# Fitting a nanobody to an aromatic helix

Aromatic rings on the face of a helix pose a chemical problem: a binder has to cover their greasy surfaces closely while accommodating the polar and charged groups beside them. This site, on a reverse transcriptase N-terminal domain-containing protein from Cacopsylla melanoneura, presents two phenylalanines and a histidine, with an arginine and a lysine nearby.

The target sequence: MYILFENPMAARFRNRNNNILKIHNENCLDNNNTADCNCTKIQKVNSMKYLGVFFQKDLKWRTHTQYVKNKLNSIAFQMHFSKDILSIPVKVMIYKTLCESILRYAIETYGYTSEENIKPIKTTQKRIIKSTIYPFTSKRDRKEKMTEYQILSFPNLYKFIVITKHDLDYSR

The starting binder, a 116-residue nanobody: QVQLQESGGGLVQPGGSLRLSCAASGDISSIFFMGWYRQSPGKQRELVATINDTGQTLHVYSVKGRFTISRENAKNAWYLQMNSLKPEDTGVYYCHAGDYDFNESWGQGTQVTVSS

A model of the two together, with the target as the first chain:
Amino acid sequence: MYILFENPMAARFRNRNNNILKIHNENCLDNNNTADCNCTKIQKVNSMKYLGVFFQKDLKWRTHTQYVKNKLNSIAFQMHFSKDILSIPVKVMIYKTLCESILRYAIETYGYTSEENIKPIKTTQKRIIKSTIYPFTSKRDRKEKMTEYQILSFPNLYKFIVITKHDLDYSR
Amino acid sequence: QVQLQESGGGLVQPGGSLRLSCAASGDISSIFFMGWYRQSPGKQRELVATINDTGQTLHVYSVKGRFTISRENAKNAWYLQMNSLKPEDTGVYYCHAGDYDFNESWGQGTQVTVSS
């Protein structure tokens, strides 16, 4: 399978029946029989997963942000039903090892996408944090506990990761 | 809003089985998870089992291996199969639902009594 990255405006003028690509071998090319050969066919796709990241042809990150949201929902479910069984320090450890790792992976690529794509991730993170700091669930308590345990909101986590990578890339 | 109605409670001898049903109506597409809580006399309501929209389940240790939560999407119904029932399983069982914002809805409860 392959993905063709293209401008969405240019894509609307393409022939939609052009979904198959043949990879011709040297014998096929040498015999000039490319139209009638049995060479390998590969399918064009609109998105694909590579190294744990969904890439899509318009690079708008809808597929990947939905994948992140779905993984966070699985954690949100488990944390919600565990919220009053575990101590806050234990829940913070679980949050940082599971939830934060999902958020951080490739965040520099998807983290600045549209608010439509990001808002569900921010909302789900907030729900997980509330379960982590239970019974301290007020907005004030949440801010205090996030500071105490050094938990960054999604926008601040994105900024932190981008600044850190920039410093490493341009370090003197 | 989601409305929940339980059924299937009753009296059963120790070692017996019951199957609880929970039917949902209203805004069913918003349901993220469904579960069962129980309340024994003089005690607080406690989780028994829960299932989310992708089929992940959680069971409390005291019922693991004896109780099974399941979902039937075609009927918008959830079930708790209770096997090898013990007197300590006696209580009022409540169906419980939550949406993706963790807004919760509760059923009215159904009595389960395990007694000789």

Every structure and outcome here is computed, and nothing is measured. Numbering runs sequentially along each chain, without an antibody scheme. A script chooses the mutations and applies them to the best design so far, the incumbent.

At the start, the nanobody's first two binding loops, CDR1 and CDR2, gather around target Phe77 and Phe81. The third, CDR3, reaches target His80 and Arg127.

## The contact between CDR2 and target Phe77

The first mutation, p.Asn52Ile, replaces a small polar side chain that rests against target Phe77. The variant's predicted binding falls far short of the incumbent's. The model cannot place the binder reliably, so there are no contacts to inspect. A greasy residue might seem a natural partner for a ring, but this position may need asparagine's polarity or shape.

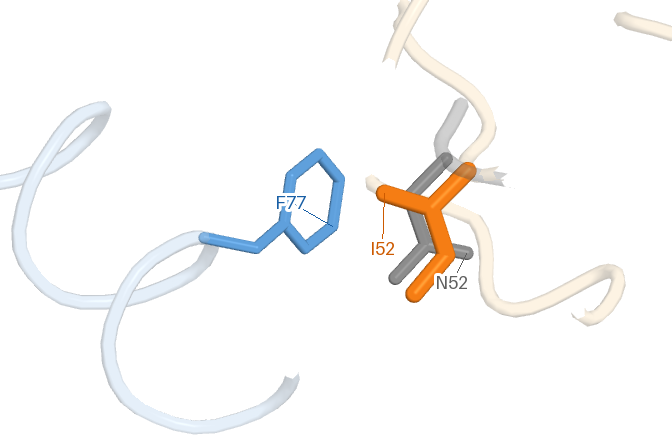
The p.Asn52Ile mutation beside target Phe77, with the old side chain in gray, the new one in orange and the target in blue. Dashes in these pictures mark polar contacts in a single prediction; the discussion ignores those that don't recur across predictions.

## CDR3 between target His80 and Arg127

Binder Phe102 lies against target Ala76, His80 and Arg127. When you put p.Phe102Ser into the binder, predicted affinity falls. Serine makes a hydrogen bond to Arg127, but the ring's packing is gone, as is the backbone hydrogen bond between binder Asp101 and that arginine. New contacts from binder Phe32 and Tyr100 apparently cannot make up the difference.

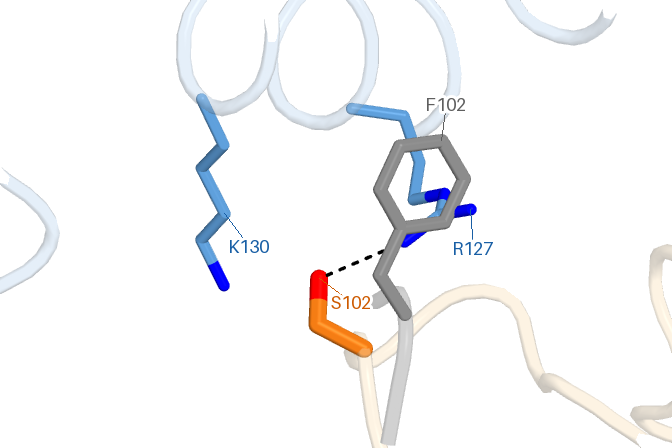
The p.Phe102Ser mutation near target Arg127 and Lys130, with the old binder laid onto the new pose.

Next, p.Phe102Trp offers the same three target residues a larger ring. With it, the binder appears in the model to bind about as tightly. Tryptophan keeps all three partners, although a few contacts elsewhere lapse. There seems to be room for extra bulk here, but little reward for it.

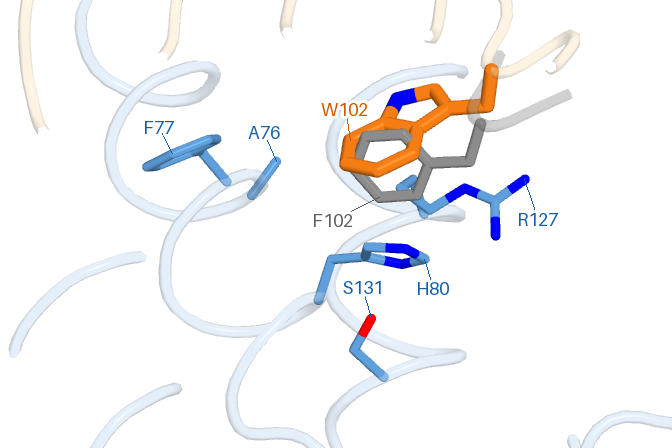
The p.Phe102Trp mutation among target Ala76, Phe77, His80, Arg127 and Ser131.

## Across the aromatic face

One variant combines p.Phe32Leu, p.Ile51Ser, p.Leu58Phe and p.His96Ile. In the incumbent, Phe32 touches target Asn73 and Phe77, Ile51 grazes Phe77, Leu58 spans Phe77 and Phe81, and His96 meets Phe81. When these mutations are introduced, computed binding declines sharply. Binder positions 32 and 96 lose steady contact, and Phe58 sits against target Phe81 and Ile85, leaving Phe77. Thinner coverage of the two rings is a plausible cause, though no single mutation can be blamed.

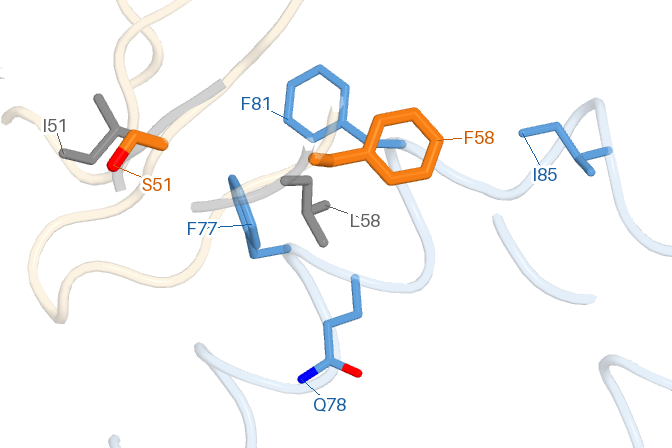
The p.Leu58Phe and p.Ile51Ser mutations with target Phe77, Gln78, Phe81 and Ile85.

The set p.Phe33Leu, p.Asn52Gly, p.Leu58Phe and p.Phe102Tyr changes all three loops. Binder Phe33 contacts target Phe77, His80 and Phe81, while Asn52 and Leu58 help cover Phe77 and Phe102 bridges His80 and Arg127. Evaluated computationally, the set hurts binding badly. No dependable pose emerges. Losing the central ring at position 33 could matter, but its effect is tangled with the others.

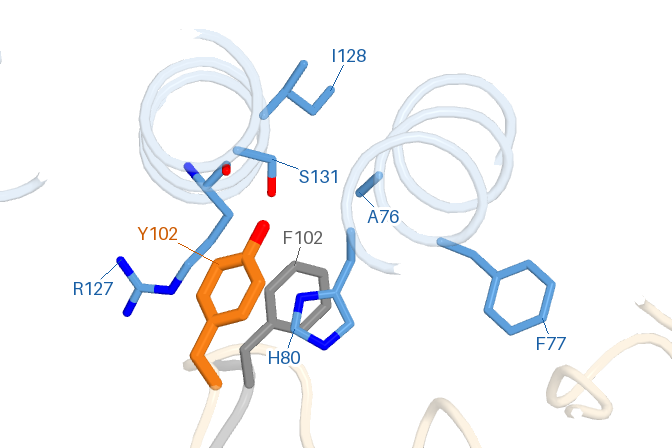
The p.Phe102Tyr mutation near target Ala76, Phe77, His80, Arg127, Ile128 and Ser131, with the variant laid onto the earlier pose.

Another combination, p.Phe32Arg, p.Phe33Leu, p.Thr50Asp and p.Asn52Asp, replaces four residues that touch target Phe77. Binder Thr50, like Phe33, also meets target Phe81. In predicted binding, this variant underperforms the incumbent by a wide margin. Its placement is uncertain, and removing two rings while bringing three charges to a hydrophobic patch may be too costly.

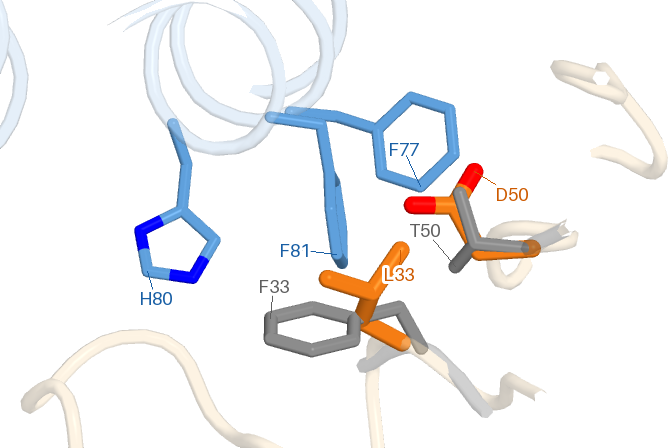
The p.Phe33Leu and p.Thr50Asp mutations facing target Phe77, His80 and Phe81, with the variant laid onto the earlier pose.

## The flanks at binder positions 102 and 58

The mutation p.Phe102Val keeps the side chain hydrophobic but removes the ring that meets target Ala76, His80 and Arg127. When you make this change, modelled affinity drops. Valine finds no lasting contact. Binder Tyr100 moves onto target Ala76, Phe77 and His80, while binder Phe32 loses its partners. Taken with serine and tryptophan, this suggests that position 102 needs a ring's reach and breadth.

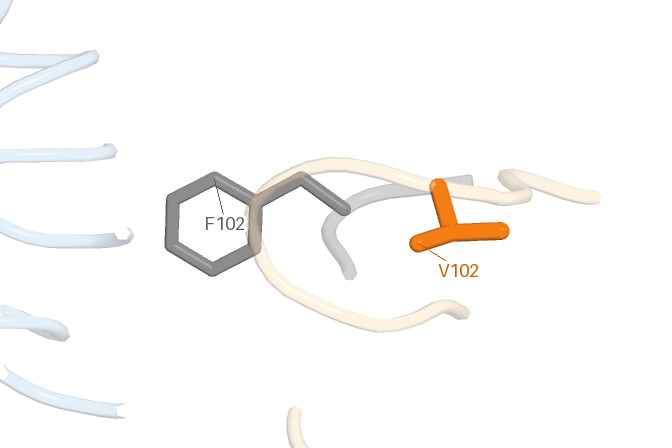
The p.Phe102Val mutation, with the old binder laid onto the new pose and no target residue close enough to draw.

On the other flank, p.Leu58Tyr replaces the leucine lying across target Phe77 and Phe81. With it, the binder is expected to bind about as tightly as before. Tyrosine only brushes target Phe81 and Ile85, and the hydrogen bond from binder Glu104 to target His80 disappears. The contacts do not explain why these losses cost so little. The starting design remains the incumbent.

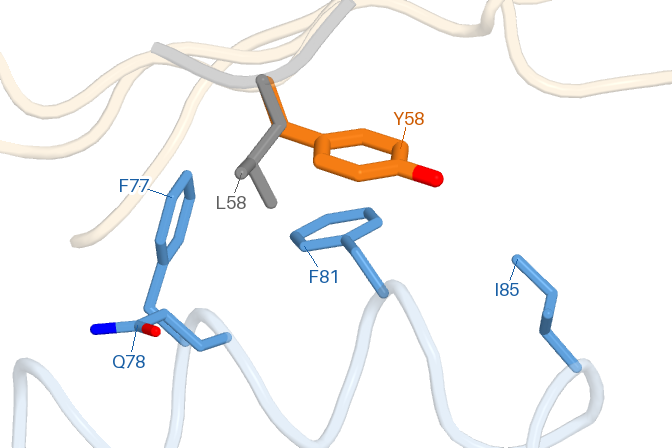
The p.Leu58Tyr mutation beside target Phe77, Gln78, Phe81 and Ile85.

## The central rings and the basic edge

The next variant carries p.Phe32Ser, p.Thr50Val, p.Asn52Asp and p.Asp101Phe. The first three positions all touch target Phe77, while binder Asp101 forms a salt bridge and a backbone hydrogen bond with target Arg127. When the four are introduced, predicted binding improves, and this variant becomes the incumbent.

The pose shifts. Binder Val50 still covers both target phenylalanines and Asp52 stays against Phe77, but Ser32 has no steady partner and Phe101 merely skims target Lys130. Binder Tyr100 gains packing against target Ala76 and His80, plus a hydrogen bond to the backbone of Phe77. Meanwhile, binder Tyr37, Leu58 and His96 let go of target Phe81. Valine resembles threonine with a methyl in place of the hydroxyl, which may suit the rings, but the gain belongs to the four mutations together.

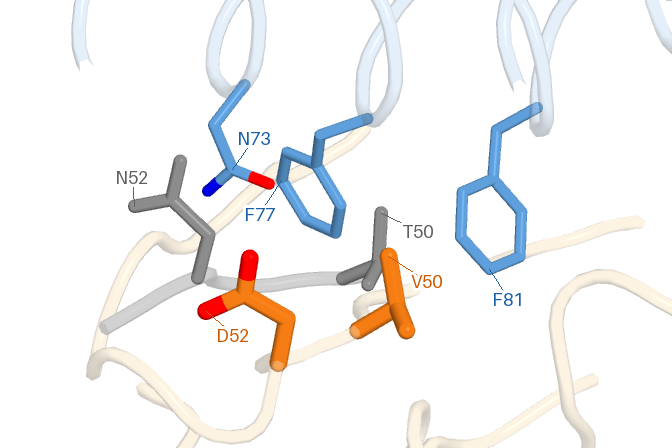
The p.Thr50Val and p.Asn52Asp mutations with target Asn73, Phe77 and Phe81.

Binder Val50 now sits against target Phe77 and Phe81. When you put p.Val50Leu into the binder, computed affinity falls steeply. The model settles on no convincing pose. The likely reason is fit: leucine is longer and branches farther from the backbone than valine or threonine, so it may crowd the rings.

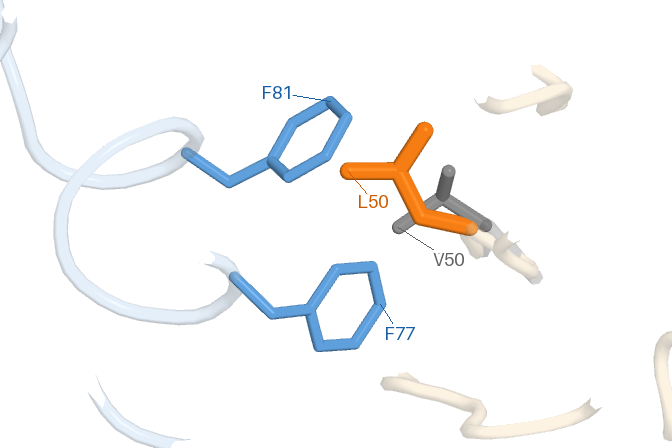
The p.Val50Leu mutation facing target Phe77 and Phe81, with the variant laid onto the earlier pose.

At the edge of the site, p.Phe101Asn replaces the ring that only skims target Lys130. With this mutation, the binder is predicted to bind more tightly, and the variant becomes the incumbent. Asn101 makes a hydrogen bond to Lys130, with no contact changes elsewhere. An amide oxygen probably serves the lysine's charged tip better than a loosely placed ring does.

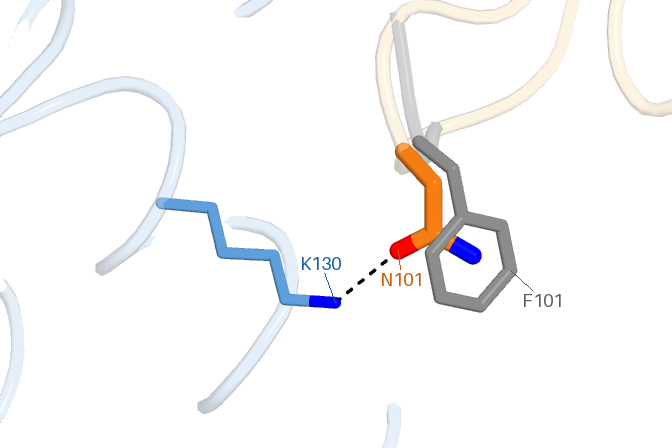
The p.Phe101Asn mutation beside target Lys130.

## The three binder loops along the site

The combination p.Phe33Ile, p.Asp52Val, p.Leu58Pro and p.Asn101Met alters three residues that touch target Phe77, along with the hydrogen-bond partner of target Lys130. When it enters the incumbent, modelled binding declines greatly. No trustworthy pose remains. Methionine cannot reproduce the amide's hydrogen bonding and proline may distort the backbone, but either explanation is conjecture.

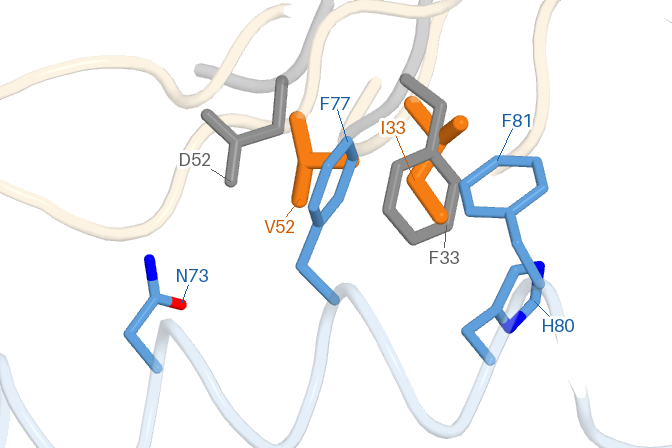
The p.Phe33Ile and p.Asp52Val mutations near target Asn73, Phe77, His80 and Phe81, with the variant laid onto the earlier pose.

Next come p.Phe33Tyr, p.Val50Ile, p.Thr57Phe and p.Phe102Tyr. Binder Phe33 and Val50 cover both target phenylalanines, and Thr57 grazes Phe77. Binder Phe102 by now nestles among target His80, Lys83, Lys130, Tyr134 and Thr137. In the prediction, this set hurts binding severely.

Binder Tyr33 gains a hydrogen bond to His80 but leaves Phe77, and Tyr102 trades packing against Lys130 for a hydrogen bond to its backbone. Positions 50 and 57 keep their partners. Binder Tyr100 loses both its contact with target Ala76 and its bond to the Phe77 backbone. The new hydrogen bonds seemingly fail to repay a looser hold around Phe77.

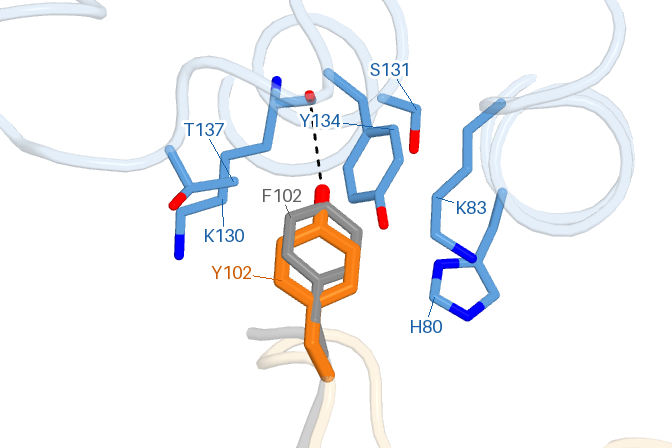
The p.Phe102Tyr mutation among target His80, Lys83, Lys130, Ser131, Tyr134 and Thr137.

Another variant brings together p.Asp52Glu, p.Leu58Phe, p.Asp99Leu and p.Phe102Val. It changes two contacts with target Phe77, a glancing one with target His80, and the CDR3 ring lodged beside target Tyr134. Its predicted binding trails far behind the incumbent's, and its pose is unresolved. Valine at 102 is unfavorable alone in the starting design, so it may contribute here too.

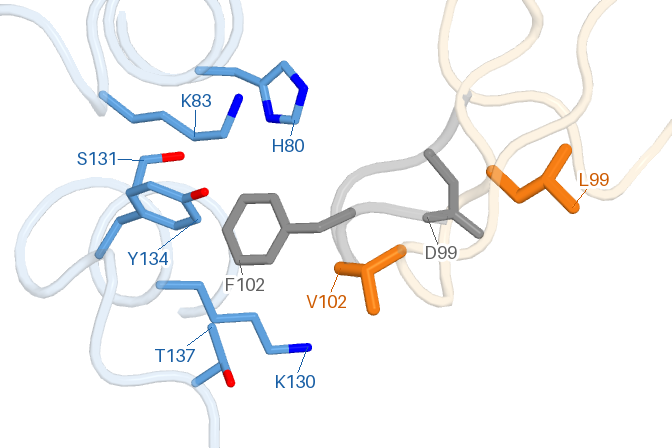
The p.Phe102Val and p.Asp99Leu mutations near target His80, Lys83, Lys130, Ser131, Tyr134 and Thr137, with the variant laid onto the earlier pose.

The mutation p.Asp52Leu swaps the carboxylate beside target Phe77 for a hydrocarbon of similar shape. When you put it into the binder, expected affinity plunges. The model gives no reliable placement. Since isoleucine fares similarly in the starting design, polarity probably matters at this position despite its aromatic neighbor.

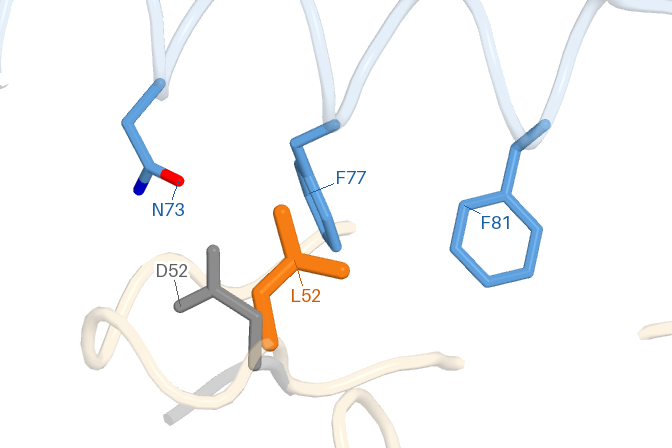
The p.Asp52Leu mutation near target Asn73, Phe77 and Phe81, with the variant laid onto the earlier pose.

## The interface as a whole

The best design overall carries p.Phe32Ser, p.Thr50Val, p.Asn52Asp and p.Asp101Asn relative to the start. It is predicted to bind better than the starting nanobody, and its interface is modelled with confidence.

Its sequence: QVQLQESGGGLVQPGGSLRLSCAASGDISSISFMGWYRQSPGKQRELVAVIDDTGQTLHVYSVKGRFTISRENAKNAWYLQMNSLKPEDTGVYYCHAGDYNFNESWGQGTQVTVSS

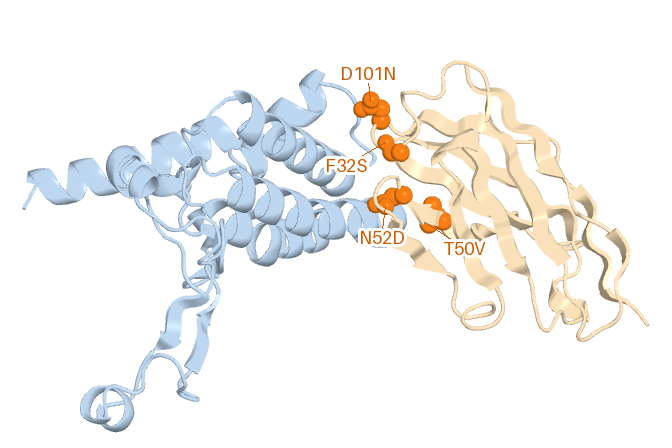
The final complex, with the target in pale blue, the binder in pale orange and the side chains that differ from the start as orange spheres.

The predictions favor a close-fitting cover for target Phe77 and Phe81, built from phenylalanine at binder position 33 and a compact residue such as valine at 50. Binder Leu58 and Gln56 add packing against Phe77, and Gln56 also hydrogen-bonds to target Ser74. Binder position 52 does best with a short polar side chain, aspartate or asparagine.

In CDR3, the favored design uses Tyr100 to pack against the target and bond to the Phe77 backbone. It places a hydrogen-bond acceptor at 101 for target Lys130, and a large aromatic ring at 102 beside target His80.

The predictions argue against small residues at 102, leucine at 50 and aliphatic side chains at 52. Replacing binder Phe33 also looks risky, although that evidence comes only from combined mutations. Even against this aromatic site, they favor matching size and polarity at each position over simply adding hydrophobic bulk.